The starting design is a 72-residue minibinder against a Rap1a immunity protein domain-containing protein from Legionella.

Target sequence: MKYFKIKLPLFAIFLMIPLYTYSSDSFILWKKCEGYINSTELIKSNGNVTSLEDPKIRLSLDGNFCVGYIHGFLDAQSSMQAKKYCPPYPMDTYQIAKVYSKYIQEHPEKLHQNSKITLLEALITYFPCRN

Starting design: LEELKKEAKESGLEGYPSVEHAIAFIDMLEKLYENLLEKSGGKPTEETEIAEELIEMTVYNFKRIIEFKKSQ

Folding the sequences together gives this model.
């Protein structure tokens, strides 16, 4: 069995990461969420994949990263009590990915910023609270 | 897969893009797994293990999506 078992002992090596926010550039999250967005129609129309080398597999990996990141962010936001954006309910994870991608495309100067900051900004920009 | 589709239907969450996308991913990956297993004569390989892991990740994300929508 070829596991990468990253347990608490190995985690201790990264004590300077108790902030434990991925130092994920907005570029990385944007590219992953682009993969999520771009995979939707392709997968629905062409689902028979016979090899791990198929580009659709890469898109599924990117999509899983995007979904996981967004849900990690949403989980953290739910614990903070003070939301700065007012989304239509119910929110859809795919919609959030599209909102983020659009925001980054409109703001290429922010590619090096922390992705949780730009994700928050995107949600505030496209889901403003009234007044 | 059929259990997950049933869960989405019973939760009233069919048709949402994130739900439909996750179901399509799982379907694609299960077919990949079957093709890889057939190629190996029914024997597990590194490739089939990778496909299984991708399925598990995608199922986990499906469940997170479902729980998120129920929580709203």
């Amino acid at each position: 069995m070829k596991y990468f078992k990253i347990k608490l002992p190995l985690f201790a090596i990264f004590l300077m990461i108790p902030l434990y926010t991925y130092s994920s550039d907005s570029f990385i999250l944007w590219k992953k969420c682009e993969g999520y967005i771009n995979s939707t129609e392709l997968i629905k129309s062409n689902g028979n994949v016979t090899s791990l080398e198929d580009p659709k597999i890469r898109l599924s990996l990117d999509g899983n990263f995007c979904v996981g990141y967004i849900h990690g962010f949403l989980d953290a936001q739910s614990s903070m009590q003070a939301k700065k954006y007012c989304p239509p309910y119910p929110m859809d994870t795919y919609q959030i990915a599209k909102v983020y991608s659009k925001y980054i495309q409109e703001h290429p100067e922010k590619l090096h910023q922390n992705s949780k900051i730009t994700l928050l900004e995107a949600l505030i920009t496209y889901f403003p609270c009234r007044n | 897969l059929e259990e997950l589709k049933k869960e989405a239907k019973e939760s009233g969450l069919e048709g949402y893009p994130s739900v439909e996308h996750a179901i399509a991913f799982i379907d694609m990956l299960e077919k990949l797994y079957e093709n890889l297993l057939e190629k190996s004569g029914g024997k597990p390989t590194e490739e089939t293990e990778i496909a299984e892991e991708l399925i598990e990740m995608t199922v986990y994300n499906f469940k997170r999506i479902i729980e998120f929508k129920k929580s709203q």

The binder meets the target mainly through its second and third helices. On the second, Phe25, Met28 and Leu32 cover a patch that includes target Ile43, Val49 and Ile57. The third runs past target Leu61, Asn64, Val67 and His71, while binder Ser18, Lys69 and Gln72 hydrogen-bond to the target loop around Met91 and Asp92. All structures and effects described here come from computation, not from experiment. Each variant is compared with the parent sequence, the best design up to that point.

## Variant 1: position 54

With tyrosine in place of Leu54, predicted binding is improved. Leucine at this third-helix position touches only target Leu61, whereas tyrosine also reaches Leu52 and Ile57. The larger ring probably covers this hydrophobic patch more fully, and the mutation is carried forward.

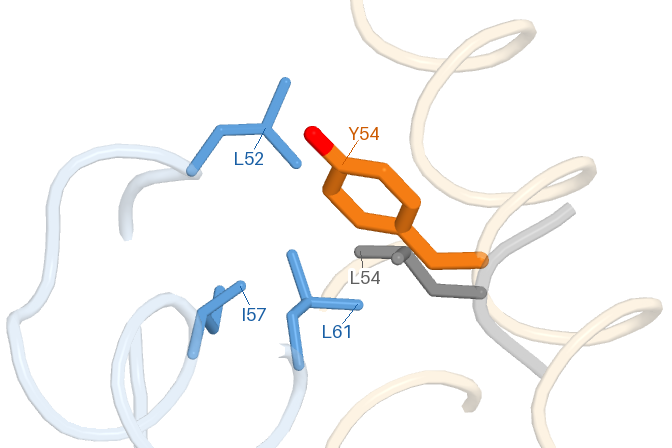
Tyrosine (orange) in place of Leu54 (gray), with target Leu52, Ile57 and Leu61 in blue. Only one of the repeated predictions is pictured each time, with dashes for its possible hydrogen bonds; the description keeps to bonds found in a majority of the models.

## Variant 2: positions 54 and 72

Isoleucine in place of Tyr54, with valine in place of Gln72, ranks far worse. Ile54 retains only target Leu61. The terminal valine still touches target Tyr89 but loses Pro90, Met91 and the hydrogen bonds to that loop. Either mutation could account for the drop.

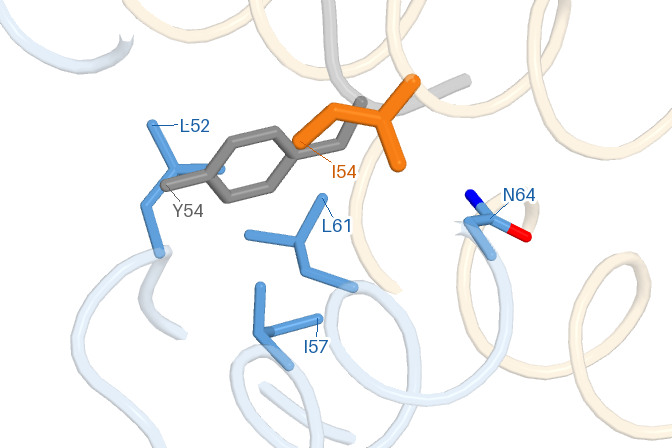
Isoleucine in place of Tyr54, with target Leu52, Ile57 and Leu61.

## Variant 3: positions 18 and 72

Asparagine in place of Ser18 and isoleucine in place of Gln72 are together predicted to impair binding greatly. Asn18 trades a side-chain hydrogen bond to target Asp92 for one to Thr93. Ile72, like valine, keeps only target Tyr89, which suggests that glutamine's bonding matters, although neither variant isolates it.

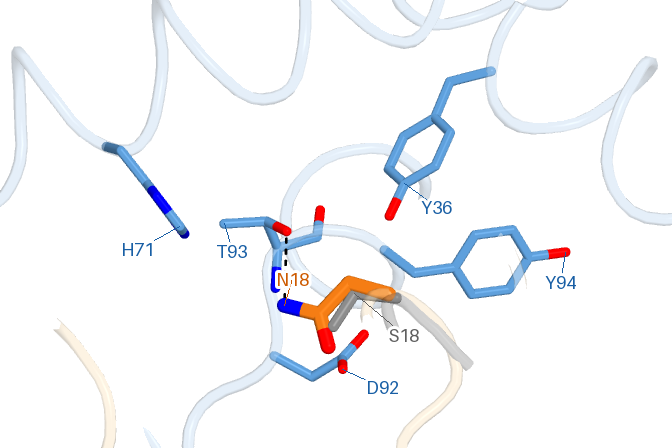
Asparagine in place of Ser18, with target Asp92, Thr93 and Tyr94.

## Variant 4: positions 21 and 36

Predicted binding is essentially unchanged by tryptophan in place of His21 and isoleucine in place of Leu36. Tryptophan keeps histidine's partners and adds target Gly63, Asn64 and Val67, while position 36 loses its marginal contact. The wider coverage brings no net gain, and the parent sequence stays.

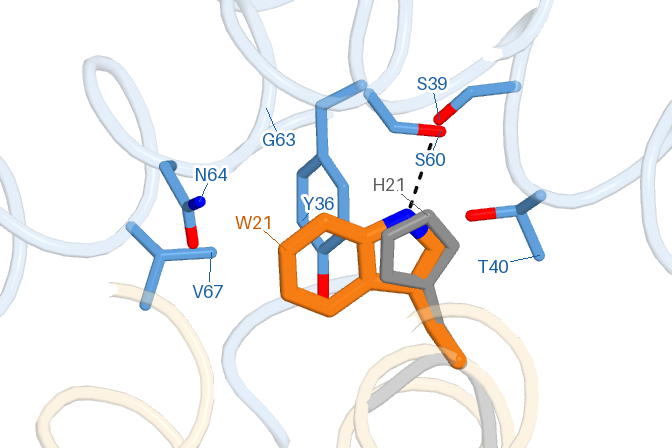
Tryptophan in place of His21, with target Tyr36, Ser39, Asn64 and Val67.

## Variant 5: position 29

Phenylalanine in place of Leu29 is predicted to improve binding. The leucine, on the second helix, has no stable target contact, but the ring lies against target Ile57 and Ser60. It plausibly fills space that leucine leaves open, and it joins Tyr54 in the parent sequence.

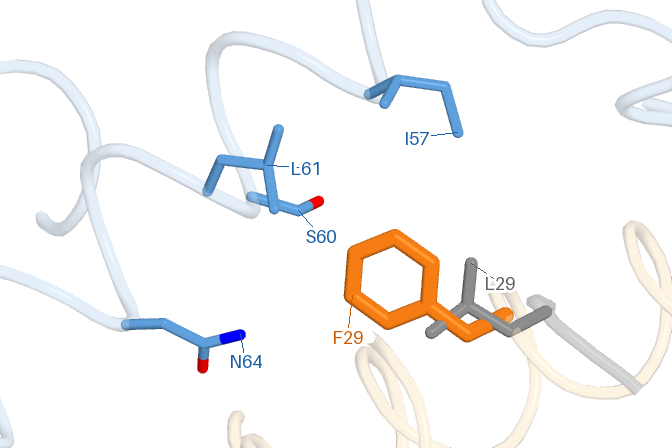
Phenylalanine in place of Leu29, with target Ile57 and Ser60.

## Variant 6: positions 16 and 29

With phenylalanine in place of Tyr16 and leucine in place of Phe29, predicted binding is reduced. Loop residue 16 keeps target Pro90 and adds Asp92, whereas Leu29 only grazes target Ile57. Undoing the previous gain is the likelier cause.

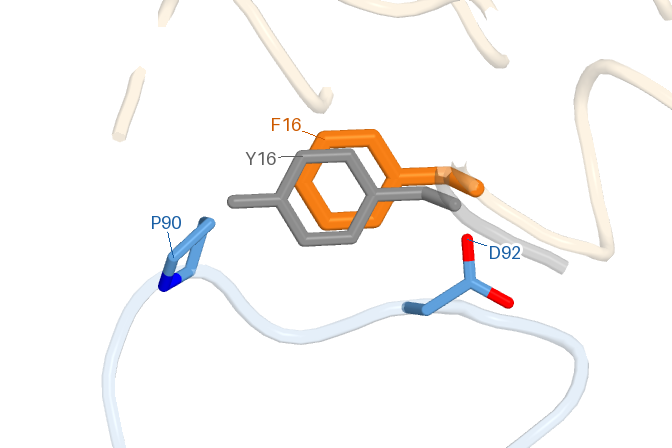
Phenylalanine in place of Tyr16, with target Pro90 and Asp92.

## Variant 7: position 18

Valine in place of Ser18 ranks worse. The backbone hydrogen bond to target Asp92 survives, but the one from the serine hydroxyl is lost. A new contact with target Val67 apparently does not compensate for putting a nonpolar group beside the carboxylate.

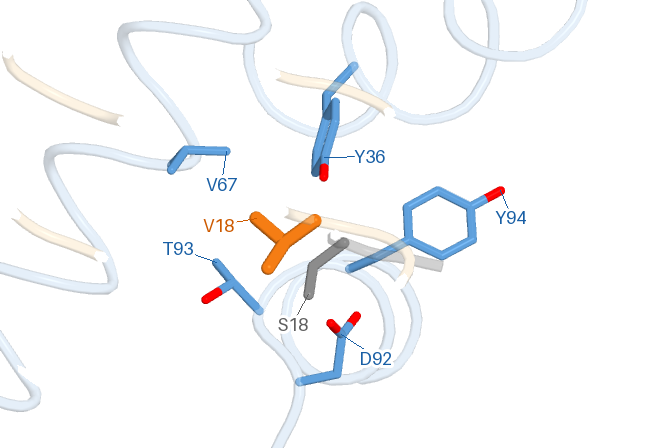
Valine in place of Ser18, with target Val67, Asp92 and Thr93.

## Variant 8: positions 29 and 32

Glutamate in place of both Phe29 and Leu32 sharply reduces predicted binding. Glu29 hydrogen-bonds to target Ser60 but gives up Ile57, and Glu32 sits among target Val49, Leu52 and Ile57. Binder Asn35 also loses its bond to target Asn48. Burying charges against this largely nonpolar surface is probably costly.

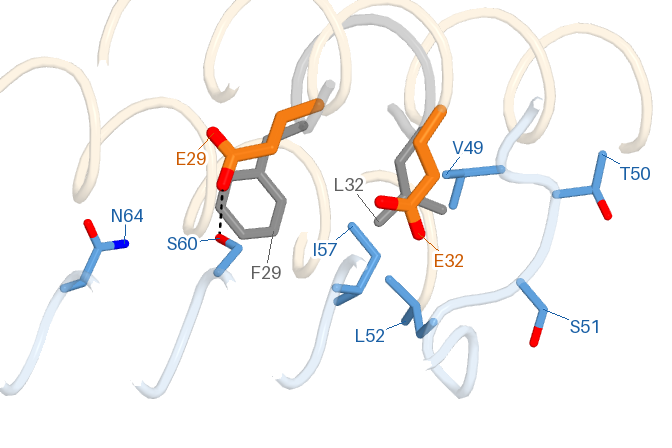
Glutamate in place of Phe29 and Leu32, with target Val49, Leu52, Ile57 and Ser60.

## Variant 9: position 65

Leucine in place of Ile65 is predicted to impair binding. Isoleucine rests on target Val67 and His71, while leucine only brushes His71 and Thr93. Since the side chains are isomers, the fit seems to depend on where they branch.

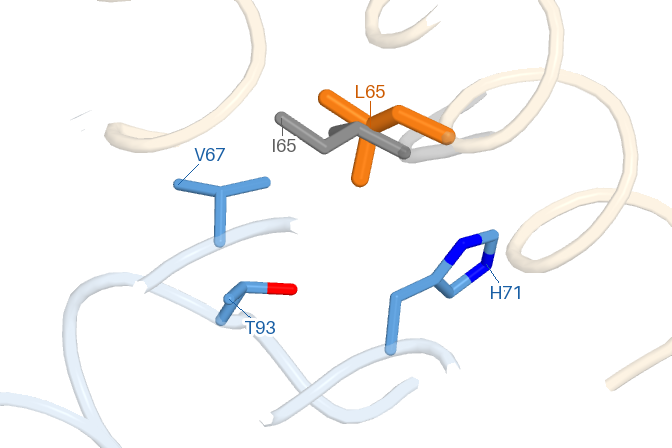
Leucine in place of Ile65, with target Val67, His71 and Thr93.

## Variant 10: positions 29 and 69

The variant with isoleucine in place of Phe29 and alanine in place of Lys69 ranks worse. Ile29 keeps target Ile57 but not Ser60. Alanine loses lysine's salt bridge to target Asp92 and its hydrogen bond to the Met91 backbone. Both mutations may contribute.

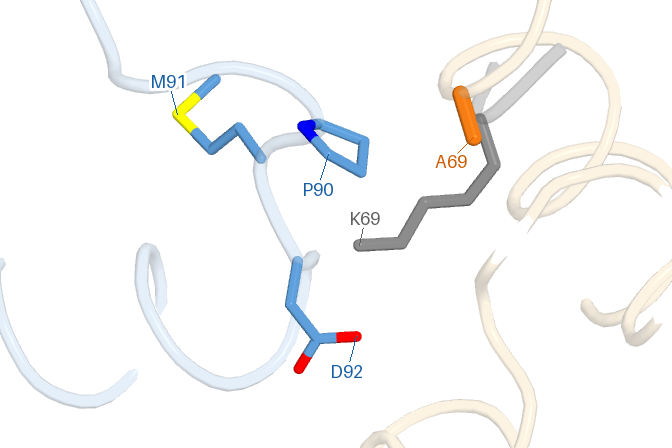
Alanine in place of Lys69, with target Pro90, Met91 and Asp92.

## Variant 11: positions 61 and 64

With threonine in place of Asn61 and tyrosine in place of Arg64, predicted binding is greatly reduced. Thr61 lacks the hydrogen bond to the backbone of target Asn64, and Tyr64 replaces the salt bridge to target Asp75 with a hydrogen bond. Contacts with target Val67 and His71 persist, pointing to the polar losses as the cause.

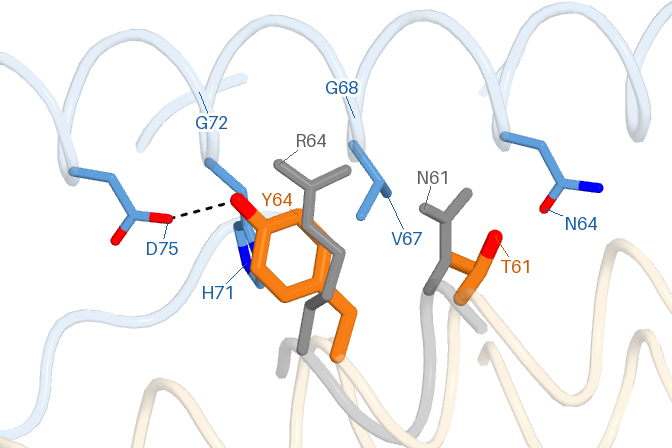
Threonine in place of Asn61 and tyrosine in place of Arg64, with target Asn64, Val67, His71 and Asp75.

## Variant 12: position 25

Arginine in place of Phe25 ranks worse. The ring lies against target Tyr36, Ser39, Ser60 and Gly63. Arginine hydrogen-bonds to target Ser39 and Thr40 but loses Gly63, and a flexible, charged chain may suit this site less than a flat ring.

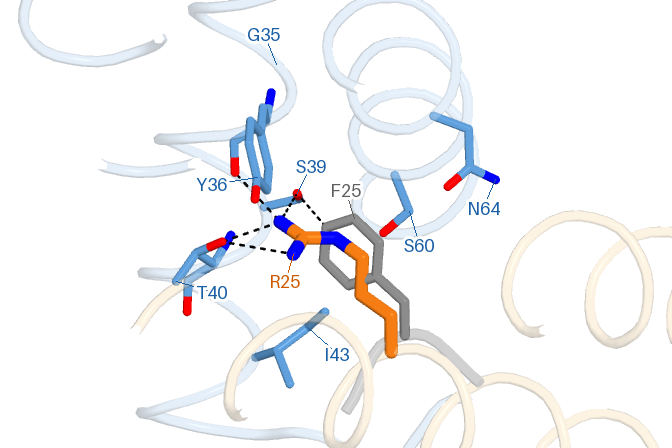
Arginine in place of Phe25, with target Tyr36, Ser39, Thr40 and Ser60.

## Variant 13: position 28

Isoleucine in place of Met28 leaves predicted binding about the same. Both side chains touch target Val49, so either hydrophobic shape appears adequate. The parent sequence keeps methionine.

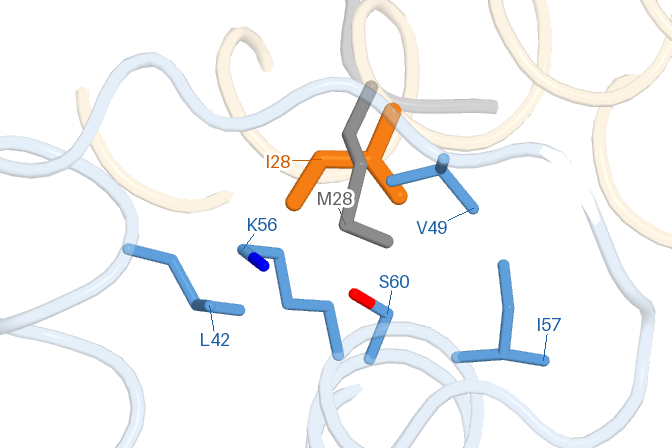
Isoleucine in place of Met28, with target Val49, Lys56 and Ile57.

## Variant 14: positions 25 and 31

With histidine in place of both Phe25 and Lys31, predicted binding is essentially unchanged. His25 loses target Tyr36 and Gly63 but gains Ile43 and hydrogen bonds to Thr40 and Ser60. His31 only skims the target loop where lysine touched Asn48. A polar ring seems tolerated at position 25, but neither mutation is kept.

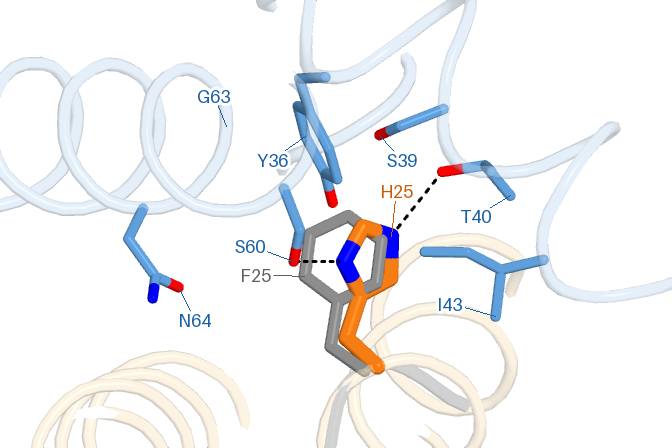
Histidine in place of Phe25, with target Ser39, Thr40, Ile43 and Ser60.

## Variant 15: positions 16 and 61

Leucine in place of Tyr16, combined with tyrosine in place of Asn61, ranks far worse. Leu16 loses target Pro90. Tyr61 lies against target Asn64, Val67 and Gly68 without asparagine's hydrogen bond to the backbone. That loss recalls variant 11, though again a second mutation may share responsibility.

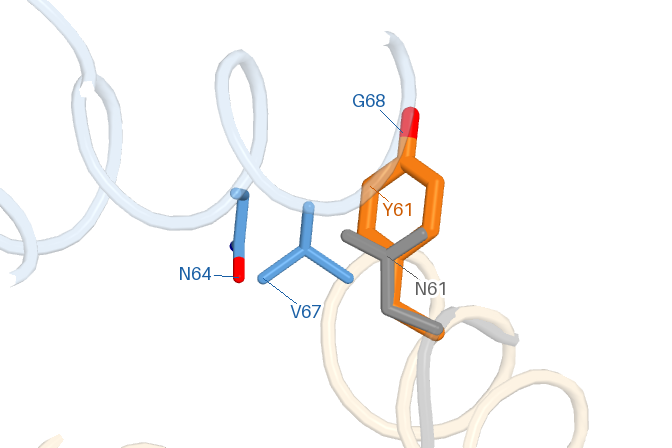
Tyrosine in place of Asn61, with target Asn64, Val67 and Gly68.

## Variant 16: positions 25 and 35

Glutamine in place of Phe25 and lysine in place of Asn35 are jointly predicted to impair binding. Gln25 exchanges the ring's packing for hydrogen bonds to target Asn64 and the Ser60 backbone. Lys35 keeps target Thr50 but loses the bonds to Asn48 and the Val49 backbone. The effects cannot be separated.

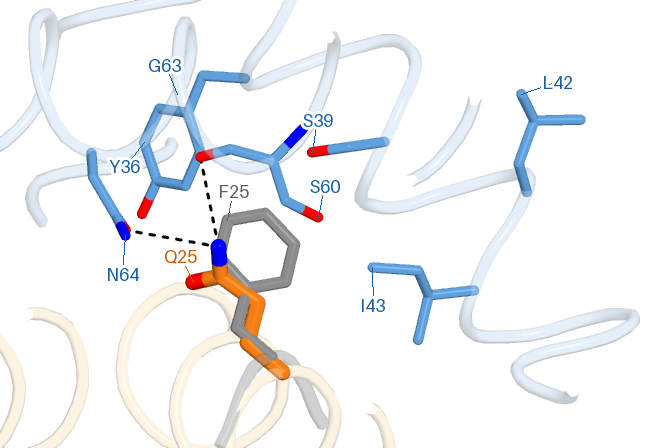
Glutamine in place of Phe25, with target Tyr36, Ser60 and Asn64.

## Variant 17: position 17

With valine in place of Pro17, predicted binding is greatly reduced. Valine keeps target Tyr94 and loses Asp92, a small change that hardly explains the result. Proline's rigidity may help to shape the start of the second helix, next to binder Ser18.

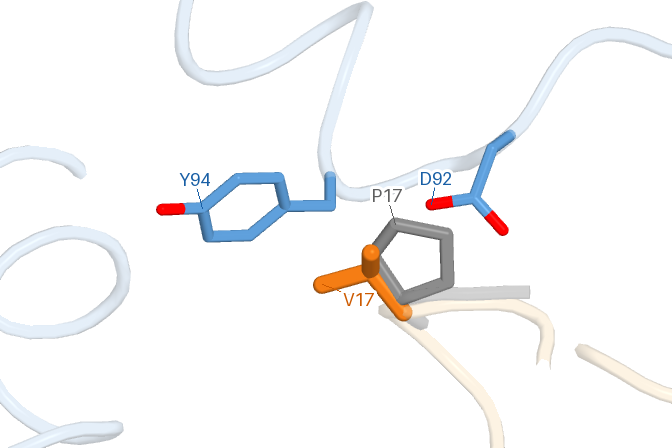
Valine in place of Pro17, with target Asp92 and Tyr94.

## Variant 18: positions 29 and 58

Tyrosine in place of Phe29, together with serine in place of Thr58, ranks better. Tyr29 preserves the ring contacts with target Ile57 and Ser60 and adds hydrogen bonds to Ser60 and Asn64. Ser58 bonds to target Asn64 as threonine did. The tyrosine hydroxyl is a plausible source of the gain, but neither mutation is tested alone. Both are kept.

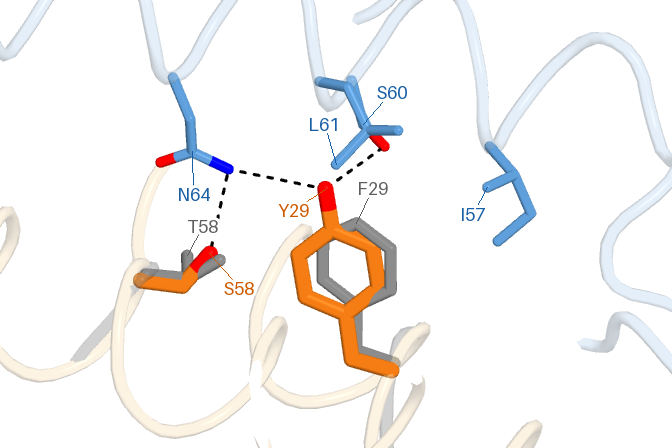
Tyrosine in place of Phe29 and serine in place of Thr58, with target Ile57, Ser60 and Asn64.

## The final design and the target's preferences

Variant 18 is the best design overall. Carrying Tyr29, Tyr54 and Ser58, it ranks far better than the starting design, and its interface is predicted with confidence.

Final design: LEELKKEAKESGLEGYPSVEHAIAFIDMYEKLYENLLEKSGGKPTEETEIAEEYIEMSVYNFKRIIEFKKSQ

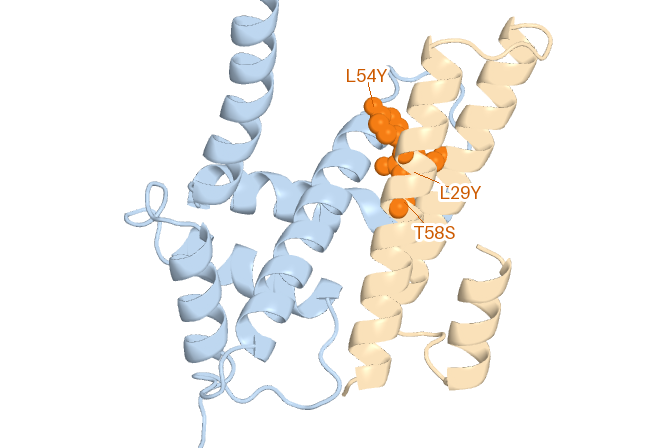
The final complex, with the target in pale blue, the binder in pale orange and side chains that differ from the start as orange spheres.

The predictions favor aromatic side chains in the middle of the interface. Binder position 54 suits tyrosine against target Ile57 and Leu61, and position 29 suits a ring over target Ile57 and Ser60, best as tyrosine alongside binder Ser58. Position 25 also appears to prefer a ring. Nearby, the favored binder residues are hydrophobic: methionine or isoleucine at 28, leucine at 32 and isoleucine at 65.

Around this core, the predictions favor keeping binder Pro17 and the Ser18 hydroxyl that bonds to target Asp92. Paired mutations give less direct support for binder Asn35, Asn61 and Gln72, which hydrogen-bond to the target backbone, and for Arg64 and Lys69, which form salt bridges with target Asp75 and Asp92, respectively.

The predictions argue against glutamates at 29 and 32 together, arginine at 25, leucine at 65, and valine at 17 or 18. Extra contacts alone do not ensure a better rank: the favored mutations extend the interface while preserving these polar anchors.